Client: What chemical problem does this site on the bacterial sulfurtransferase TusC pose for my 85-residue minibinder?

Target: MAATGKKVMVTVRKAPHGSIYVQESIEVMFIFATYDMDLSVVFMDDGVLALHPGQDTKGLGIKGFMASLGALVDWEVTKVYVDRQSLKERNIAEDAIISIGKDEETDAPIRPKVLDSAEIAAMMAVQHSLVSF

Starting binder: SLRADLRQLKEAAMAKSEEAFFLFIQLTLAIIFWAGAKAEGTKKAMAELIERQKKLIDRLGDALGSEDLRQIAKKIMKGIIKIFN

Computed backbone of the complex, before any changes:
């Protein structure tokens, strides 16, 4: 069944690390998805660092966060976006960001869709709830 | 499919009782966090999460009153573990 609930957005603004903060974002995403909310996840600011695994991230917990997010894809968390300006400011090429998982039926990688600031603002304006991490 | 099995289990648990749905949520979080623990290589956390999953599957099967749904929960656990190995 497609998501039929209220539109909710989770923004990831801080680089994930091995703190309780990282686990709380995964729990909130899961709860929204489980209650059939229309969930969108947006990586912006330092949060975009989680999508660029070629950097030394040992001890930050980014691998665990991305693996948990990838597992969460099976709960139909597939509407994932990334802020183009945040990537540009951090010198991250759009084609260098990683997938979060694969579509179970097509085996195609699920990659964050790159959006402009105006597109993100428009999405935020129609959300019932916004939660930032 | 894994996604279809997850939806079937979720809908059955939601329809059955608040307890069954709570157990479904806790089981799913344990599986999701096991994937994170696997990626970080934290073996103690992986083992603890596996034991938690086993206990939650038993409790969920009992709450649902259905051996078929218990087996679906086990299938989901094994499917996620396979994907992340």
């Amino acid at each position: 069944m497609a998501a039929t609930g209220k539109k909710v957005m989770v923004t990831v603004r801080k680089a994930p690390h091995g703190s309780i903060y990282v686990q709380e974002s995964i729990e909130v995403m899961f709860i929204f998805a489980t209650y059939d909310m229309d969930l969108s996840v947006v990586f912006m600011d330092d949060g975009v660092l989680a999508l660029h695994p070629g950097q030394d991230t040992k001890g930050l917990g980014i691998k665990g966060f991305m693996a948990s997010l990838g597992a969460l894809v099976d709960w139909e968390v597939t509407k994932v976006y990334v802020d183009r300006q945040s990537l540009k400011e951090r010198n991250i090429a759009e084609d260098a960001i990683i997938s979060i998982g694969k579509d179970e039926e097509t085996d195609a990688p699920i990659r964050p869709k790159v959006l402009d600031s105006a597109e993100i603002a428009a999405m935020m304006a129609v959300q019932h709830s916004l939660v930032s991490f | 499919s894994l996604r279809a099995d997850l939806r079937q289990l979720k809908e059955a648990a939601m329809a059955k009782s608040e307890e069954a749905f709570f157990l479904f949520i806790q089981l799913t979080l344990a599986i999701i966090f096991w994937a994170g623990a696997k990626a970080e290589g934290t073996k103690k956390a992986m083992a603890e999460l596996i034991e938690r999953q086993k206990k939650l599957i038993d409790r969920l099967g009992d709450a649902l009153g259905s051996e078929d749904l218990r087996q679906i929960a086990k299938k989901i656990m094994k499917g996620i573990i396979k994907i992340f190995n």

Consultant: The site is mostly helical and mixes aromatic side chains, including Phe30 and Trp75, with acids such as Asp36, Asp74, Glu76 and Glu104. A binder has to cover the greasy rings while leaving the charges either paired or in water. All structures and binding effects discussed here are predictions, not measurements.

Client: What does F84Y do in the binder's fourth helix?

Consultant: It scores above the start and becomes the current lead. Phe84 rests against target Ala67 and Ala71. Tyrosine keeps the Ala71 contact and adds a hydrogen bond to that residue's backbone, though it loses the packing against Ala67. Small alanine side chains leave the backbone accessible, which probably lets the new hydroxyl pay off.

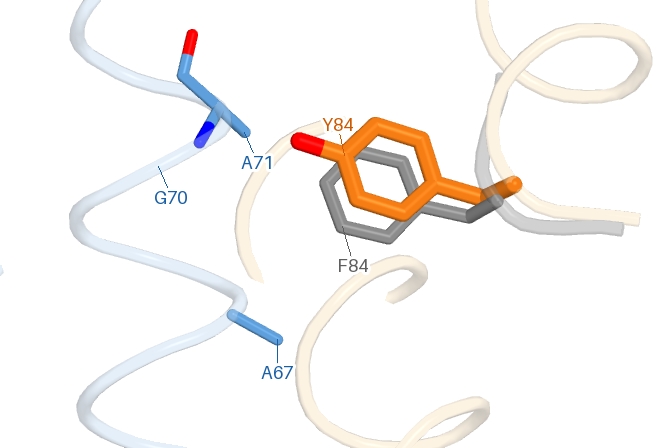
F84Y beside target Ala67, Gly70 and Ala71, with the old side chain gray, the new one orange and target residues blue. Throughout, dashed lines are the polar contacts of just the one model drawn; the text follows the consensus of the predictions, so the two can differ.

Client: And A39W, in helix 2?

Consultant: That variant scores far below the current lead. Ala39 touches only target Lys63, while tryptophan also reaches Gly64 and Ala67. Elsewhere, binder Arg3 gains contacts with target Val73 and Asp74, but binder Leu29 loses target Phe30 and binder Ile32 loses target Leu72. The bulky ring may disturb how helix 2 sits.

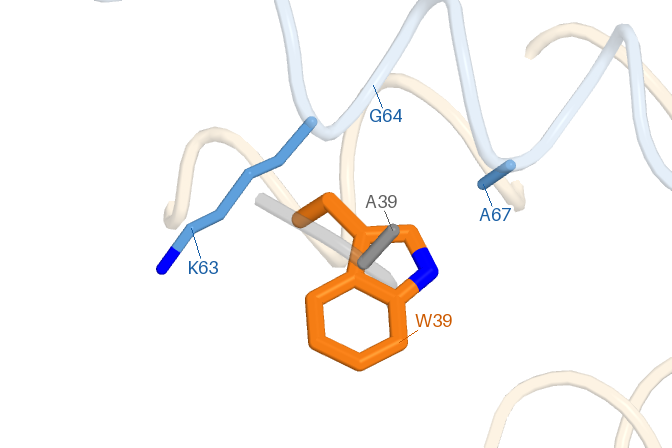
A39W with target Lys63, Gly64 and Ala67.

Client: How about L29Y, on the same helix?

Consultant: It scores far below the lead. Leucine here lies against target Glu27 and Phe30. The tyrosine variant has no reliable predicted arrangement on the target, so its contacts are unknown. A longer, rigid ring may simply not fit this spot.

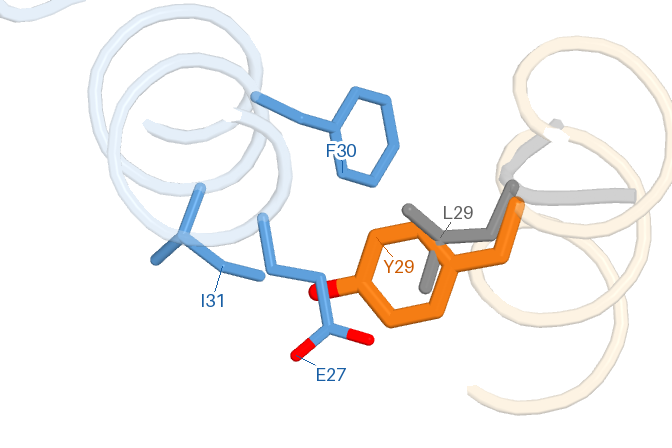
L29Y overlaid on the earlier design's pose, near target Glu27, Phe30 and Ile31.

Client: What happens with L6I in helix 1?

Consultant: This one scores far above the current lead and is carried forward with F84Y. Both isomers contact target Asp74 and Trp75. Binder Arg3 gains packing with target Val73 and Asp74, plus a salt bridge to the latter. Meanwhile binder Lys10 loses its hydrogen bond to target Thr34, and binder Leu29 and Ile32 part from target Phe30 and Leu72, respectively. Branching nearer the backbone may seat helix 1 better, but A39W shows most of the same shifts, so contacts alone don't explain the gain.

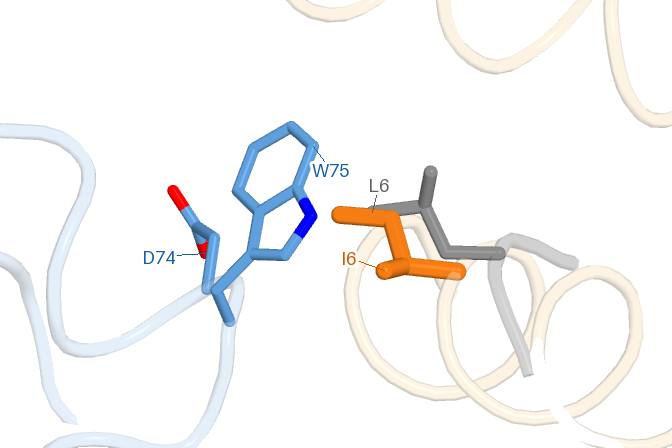
L6I with target Asp74 and Trp75.

Client: And K10M, a turn further along?

Consultant: It scores far below the new lead. Lys10 leans on target Thr34 and forms a salt bridge with target Asp36; with methionine, the complex cannot be placed with confidence. Methionine has similar reach but no charge, which suggests that the ion pair matters.

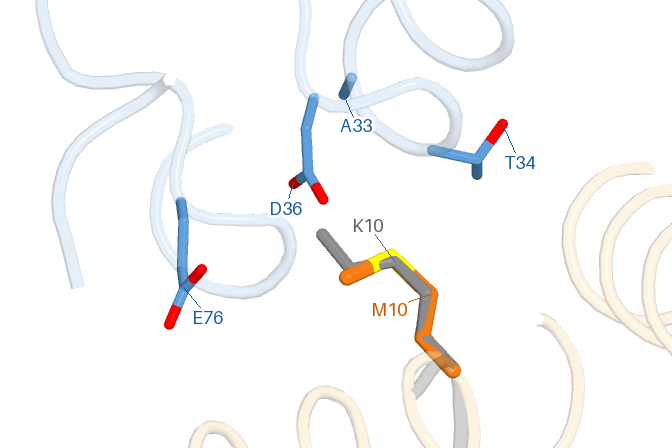
K10M superimposed on the earlier design's pose, with target Ala33, Thr34, Asp36 and Glu76.

Client: Where does E40H, in helix 2, come out?

Consultant: Far below the lead. Glu40 fits against target Gly61, Lys63 and Gly64, hydrogen-bonding to the backbone of the last two. Histidine only grazes target Gly59, Leu60 and Gly61. A carboxylate suits the free backbone NH groups at the start of a helix, and histidine probably cannot cap them in the same way.

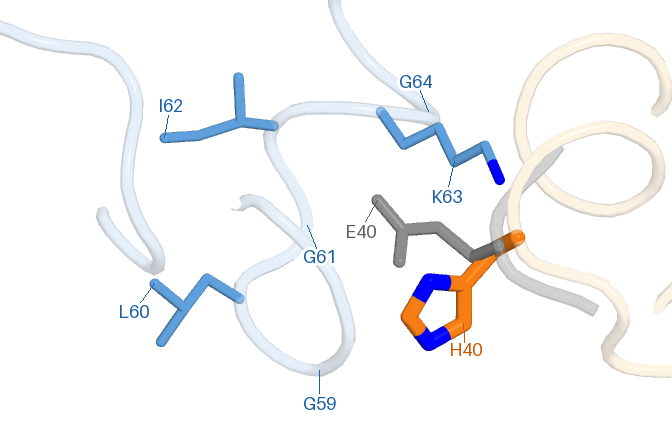
E40H beside the target stretch from Gly59 to Gly64.

Client: What about T28S, also in helix 2?

Consultant: It scores above the current lead, so it joins F84Y and L6I. Serine, like threonine, contacts target Phe30 and Trp75 and hydrogen-bonds to Trp75. The differences lie elsewhere. Binder Leu2 and Lys10 regain hydrogen bonds to target Glu104 and Thr34, and binder Ile25 shifts from target Tyr35 to Phe30. Binder Arg3 and Phe24 lose packing with target Val73 and Thr34. Dropping a methyl group may let the helices settle while preserving the hydroxyl.

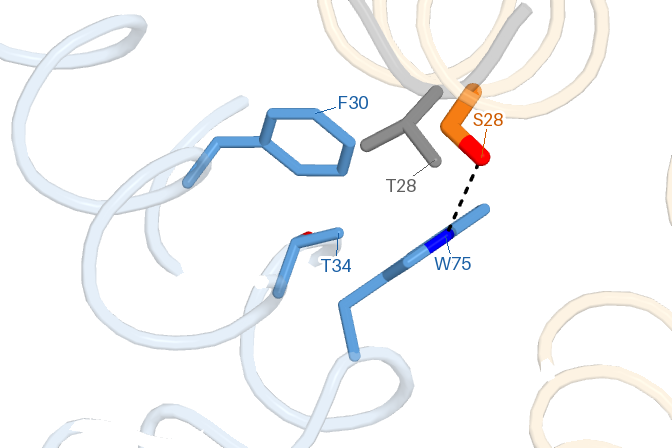
T28S with target Phe30, Thr34 and Trp75.

Client: How does A35L fare, further along that helix?

Consultant: The variant scores below the lead. Ala35 only brushes target Ala67 and Ala71, whereas leucine makes real contact with Ala71. However, hydrogen bonds from binder Gly36 to target Ser68 and from binder Tyr84 to target Ala67 disappear, as does the contact of binder Ile76 with target Trp75. Leucine seems to gain its contact at its neighbours' expense.

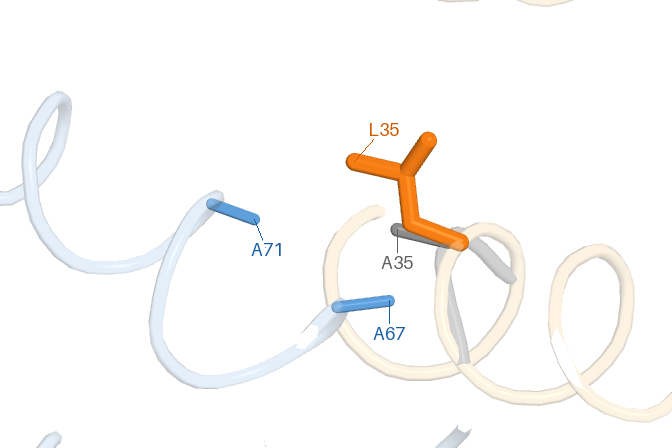
A35L with target Ala67 and Ala71.

Client: And F24Q, earlier in helix 2?

Consultant: It scores far below the lead. Phe24 makes only glancing contact with target Thr34 and Trp75, yet glutamine leaves no dependable model of the complex. Such light contacts don't account for that. The ring may support the binder's own fold in a way a polar amide cannot.

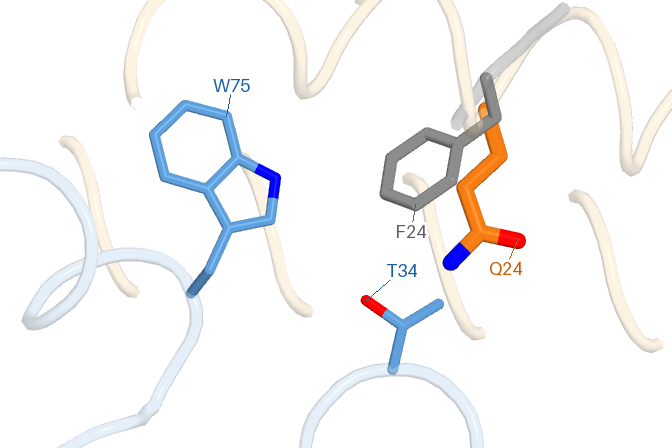
F24Q laid over the earlier design's pose, near target Thr34 and Trp75.

Client: What does R3K do in helix 1?

Consultant: It scores about level with the lead, and arginine stays. Lysine gives up the salt bridge to target Asp74 and lies against target Glu76 instead. The hydrogen bond from the binder's backbone to target Glu104 survives, which may be why the exchange is tolerated.

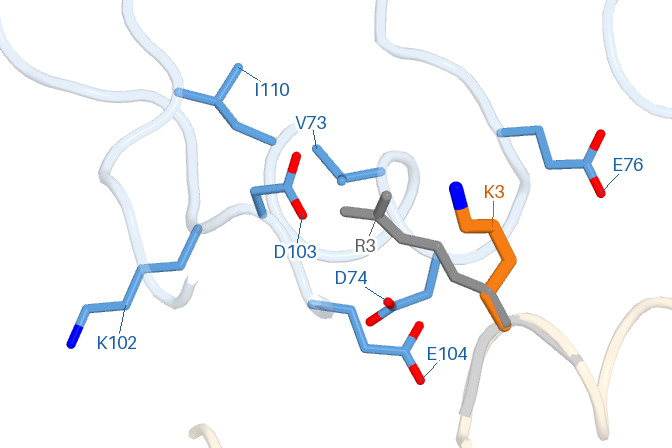
R3K among target residues including Asp74, Glu76 and Glu104.

Client: And I6F, in the same helix?

Consultant: That mutation scores far below the lead. Isoleucine touches both Asp74 and Trp75 of the target, while phenylalanine retains only Trp75. Leucine, isoleucine and phenylalanine are all hydrophobic, so their different results suggest that this position selects for shape.

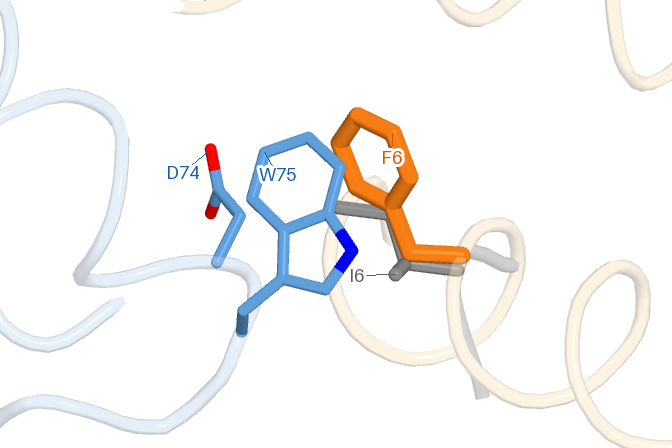
I6F with target Asp74 and Trp75.

Client: What about S1M, at the binder's N-terminus?

Consultant: It scores about the same as the lead and is not kept. Serine's hydrogen bond to target Glu104 gives way to methionine packing against that residue, apparently an even trade at a chain end.

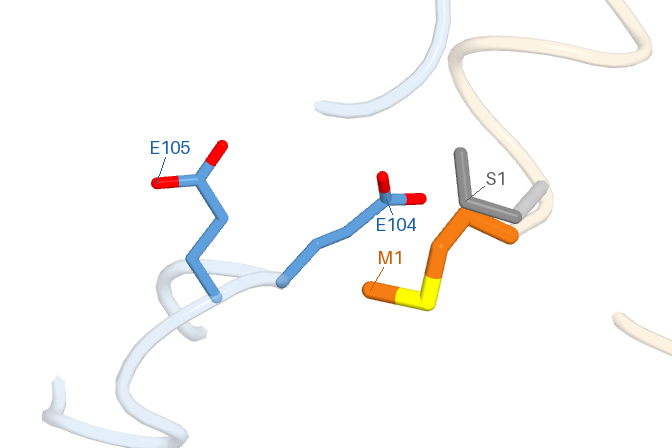
S1M with target Glu104 and Glu105.

Client: How does A35V compare, in helix 2?

Consultant: It roughly ties with the lead, so alanine remains. Valine firms up the faint contacts with target Ala67 and Ala71, and binder Arg3 gains a salt bridge to target Glu104. Against that, binder Ile76 and Ile80 leave target Trp75, and binder Tyr84 loses its bond to target Ala67. Unlike leucine, valine spares the bond between binder Gly36 and target Ser68, perhaps because it is shorter.

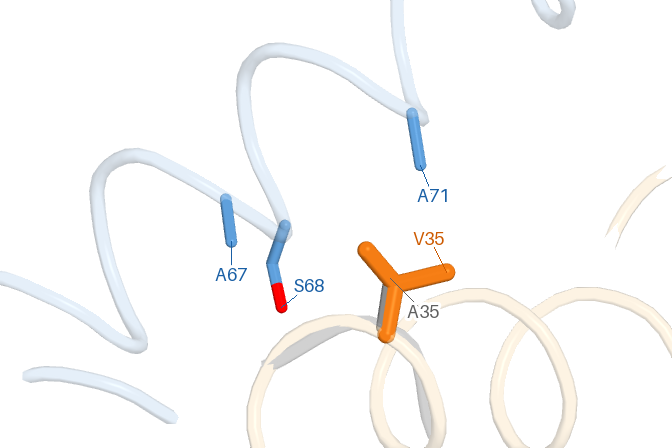
A35V with target Ala67, Ser68 and Ala71.

Client: And I83K, in helix 4?

Consultant: It scores on a par with the lead, which stands. Ile83 scarcely reaches target Asp74, while lysine forms a salt bridge with it. An ion pair at the rim competes with water, which could explain why it adds nothing evident.

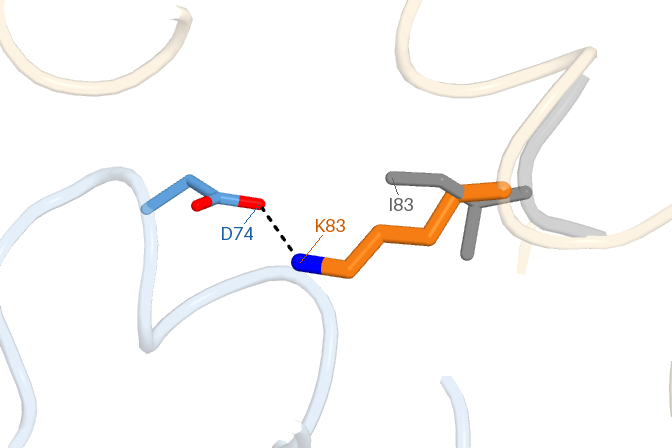
I83K with target Asp74.

Client: What happens with S28L in helix 2?

Consultant: The variant scores far below the lead. Leucine still meets target Phe30 and Trp75 but loses serine's hydrogen bond to Trp75. Binder Leu2 and Ile6 also lose target Asp74, and binder Ile76 loses target Trp75, although binder Arg3 gains a bond to the Asp74 backbone. With serine ahead of threonine too, this position appears to prefer a small side chain, probably with a hydroxyl.

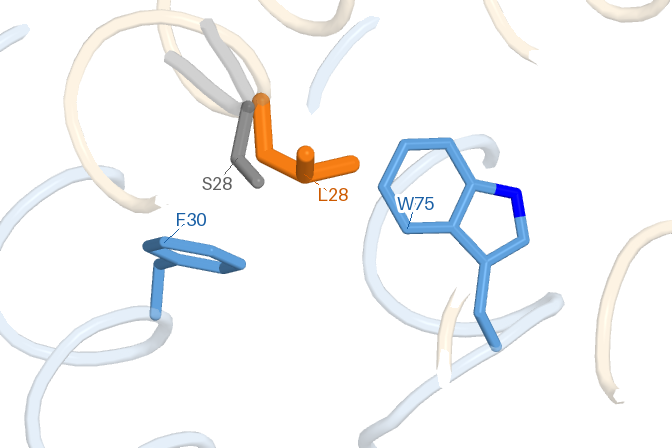
S28L with target Phe30 and Trp75.

Client: And I25K, a turn earlier?

Consultant: It scores about even with the lead and is not adopted. Both side chains contact target Phe30, and lysine adds a hydrogen bond to target Tyr35. Its hydrocarbon stem plausibly stands in for isoleucine.

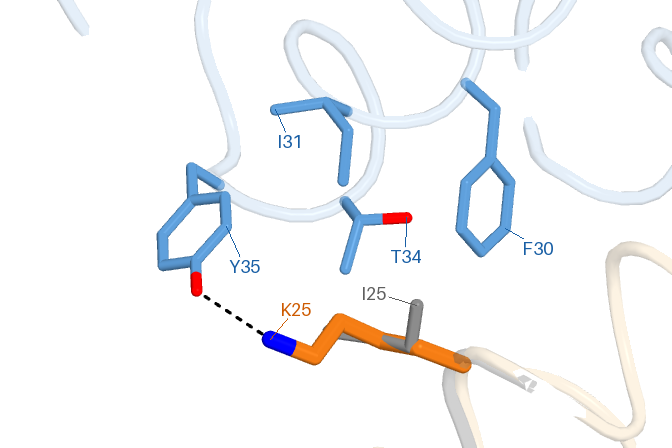
I25K with target Phe30, Ile31, Thr34 and Tyr35.

Client: What does K54E do in helix 3?

Consultant: It scores level with the lead, and lysine stays. Neither residue holds a lasting contact with the target, which probably explains why reversing the charge matters so little.

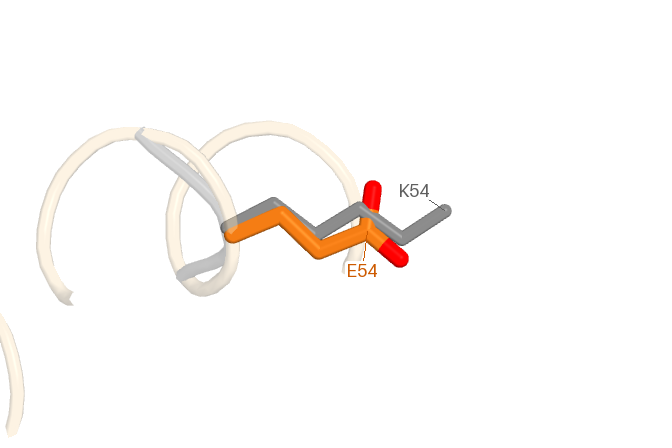
K54E, with no target residue near enough to be drawn.

Client: Which design is best overall?

Consultant: The one carrying L6I, T28S and F84Y. It scores far above the start, and its interface is predicted with confidence.

Final binder: SLRADIRQLKEAAMAKSEEAFFLFIQLSLAIIFWAGAKAEGTKKAMAELIERQKKLIDRLGDALGSEDLRQIAKKIMKGIIKIYN

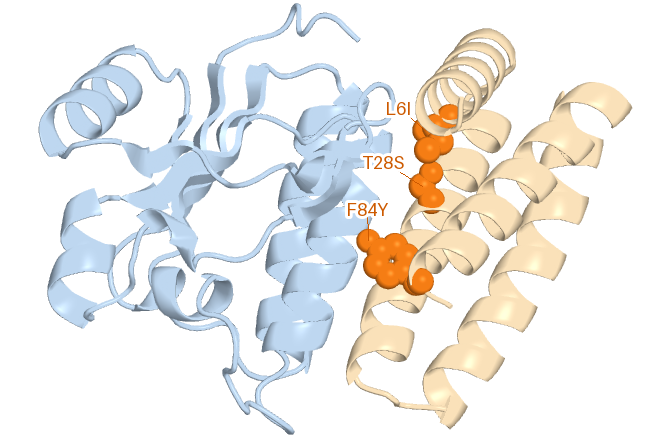
The whole final complex, with the target pale blue, the binder pale orange and side chains that differ from the start as orange spheres.

Client: So what does this target want from a binder?

Consultant: The predictions favor a closely fitted hydrophobic centre. Binder Leu29 and Ile32 cover target Phe30, while binder Ile6, Ile31, Ile32, Ile76 and Ile80 surround target Trp75. Position 6 does best with isoleucine, and position 28 with a small serine that hydrogen-bonds to that tryptophan. Phe24 is worth keeping in the binder despite its light contact.

Around that centre, they favor well-placed polar groups on the binder: Lys10 paired with target Asp36, Glu40 on the backbone of target Lys63 and Gly64, and Tyr84 on the backbone of target Ala67 and Ala71. Binder positions 1, 3, 25, 54 and 83 tolerate the substitutions tried, and 35 accepts alanine or valine. The predictions argue against aromatic bulk at 6, 29 or 39, leucine at 28 or 35, and giving up the charged side chains at 10 or 40.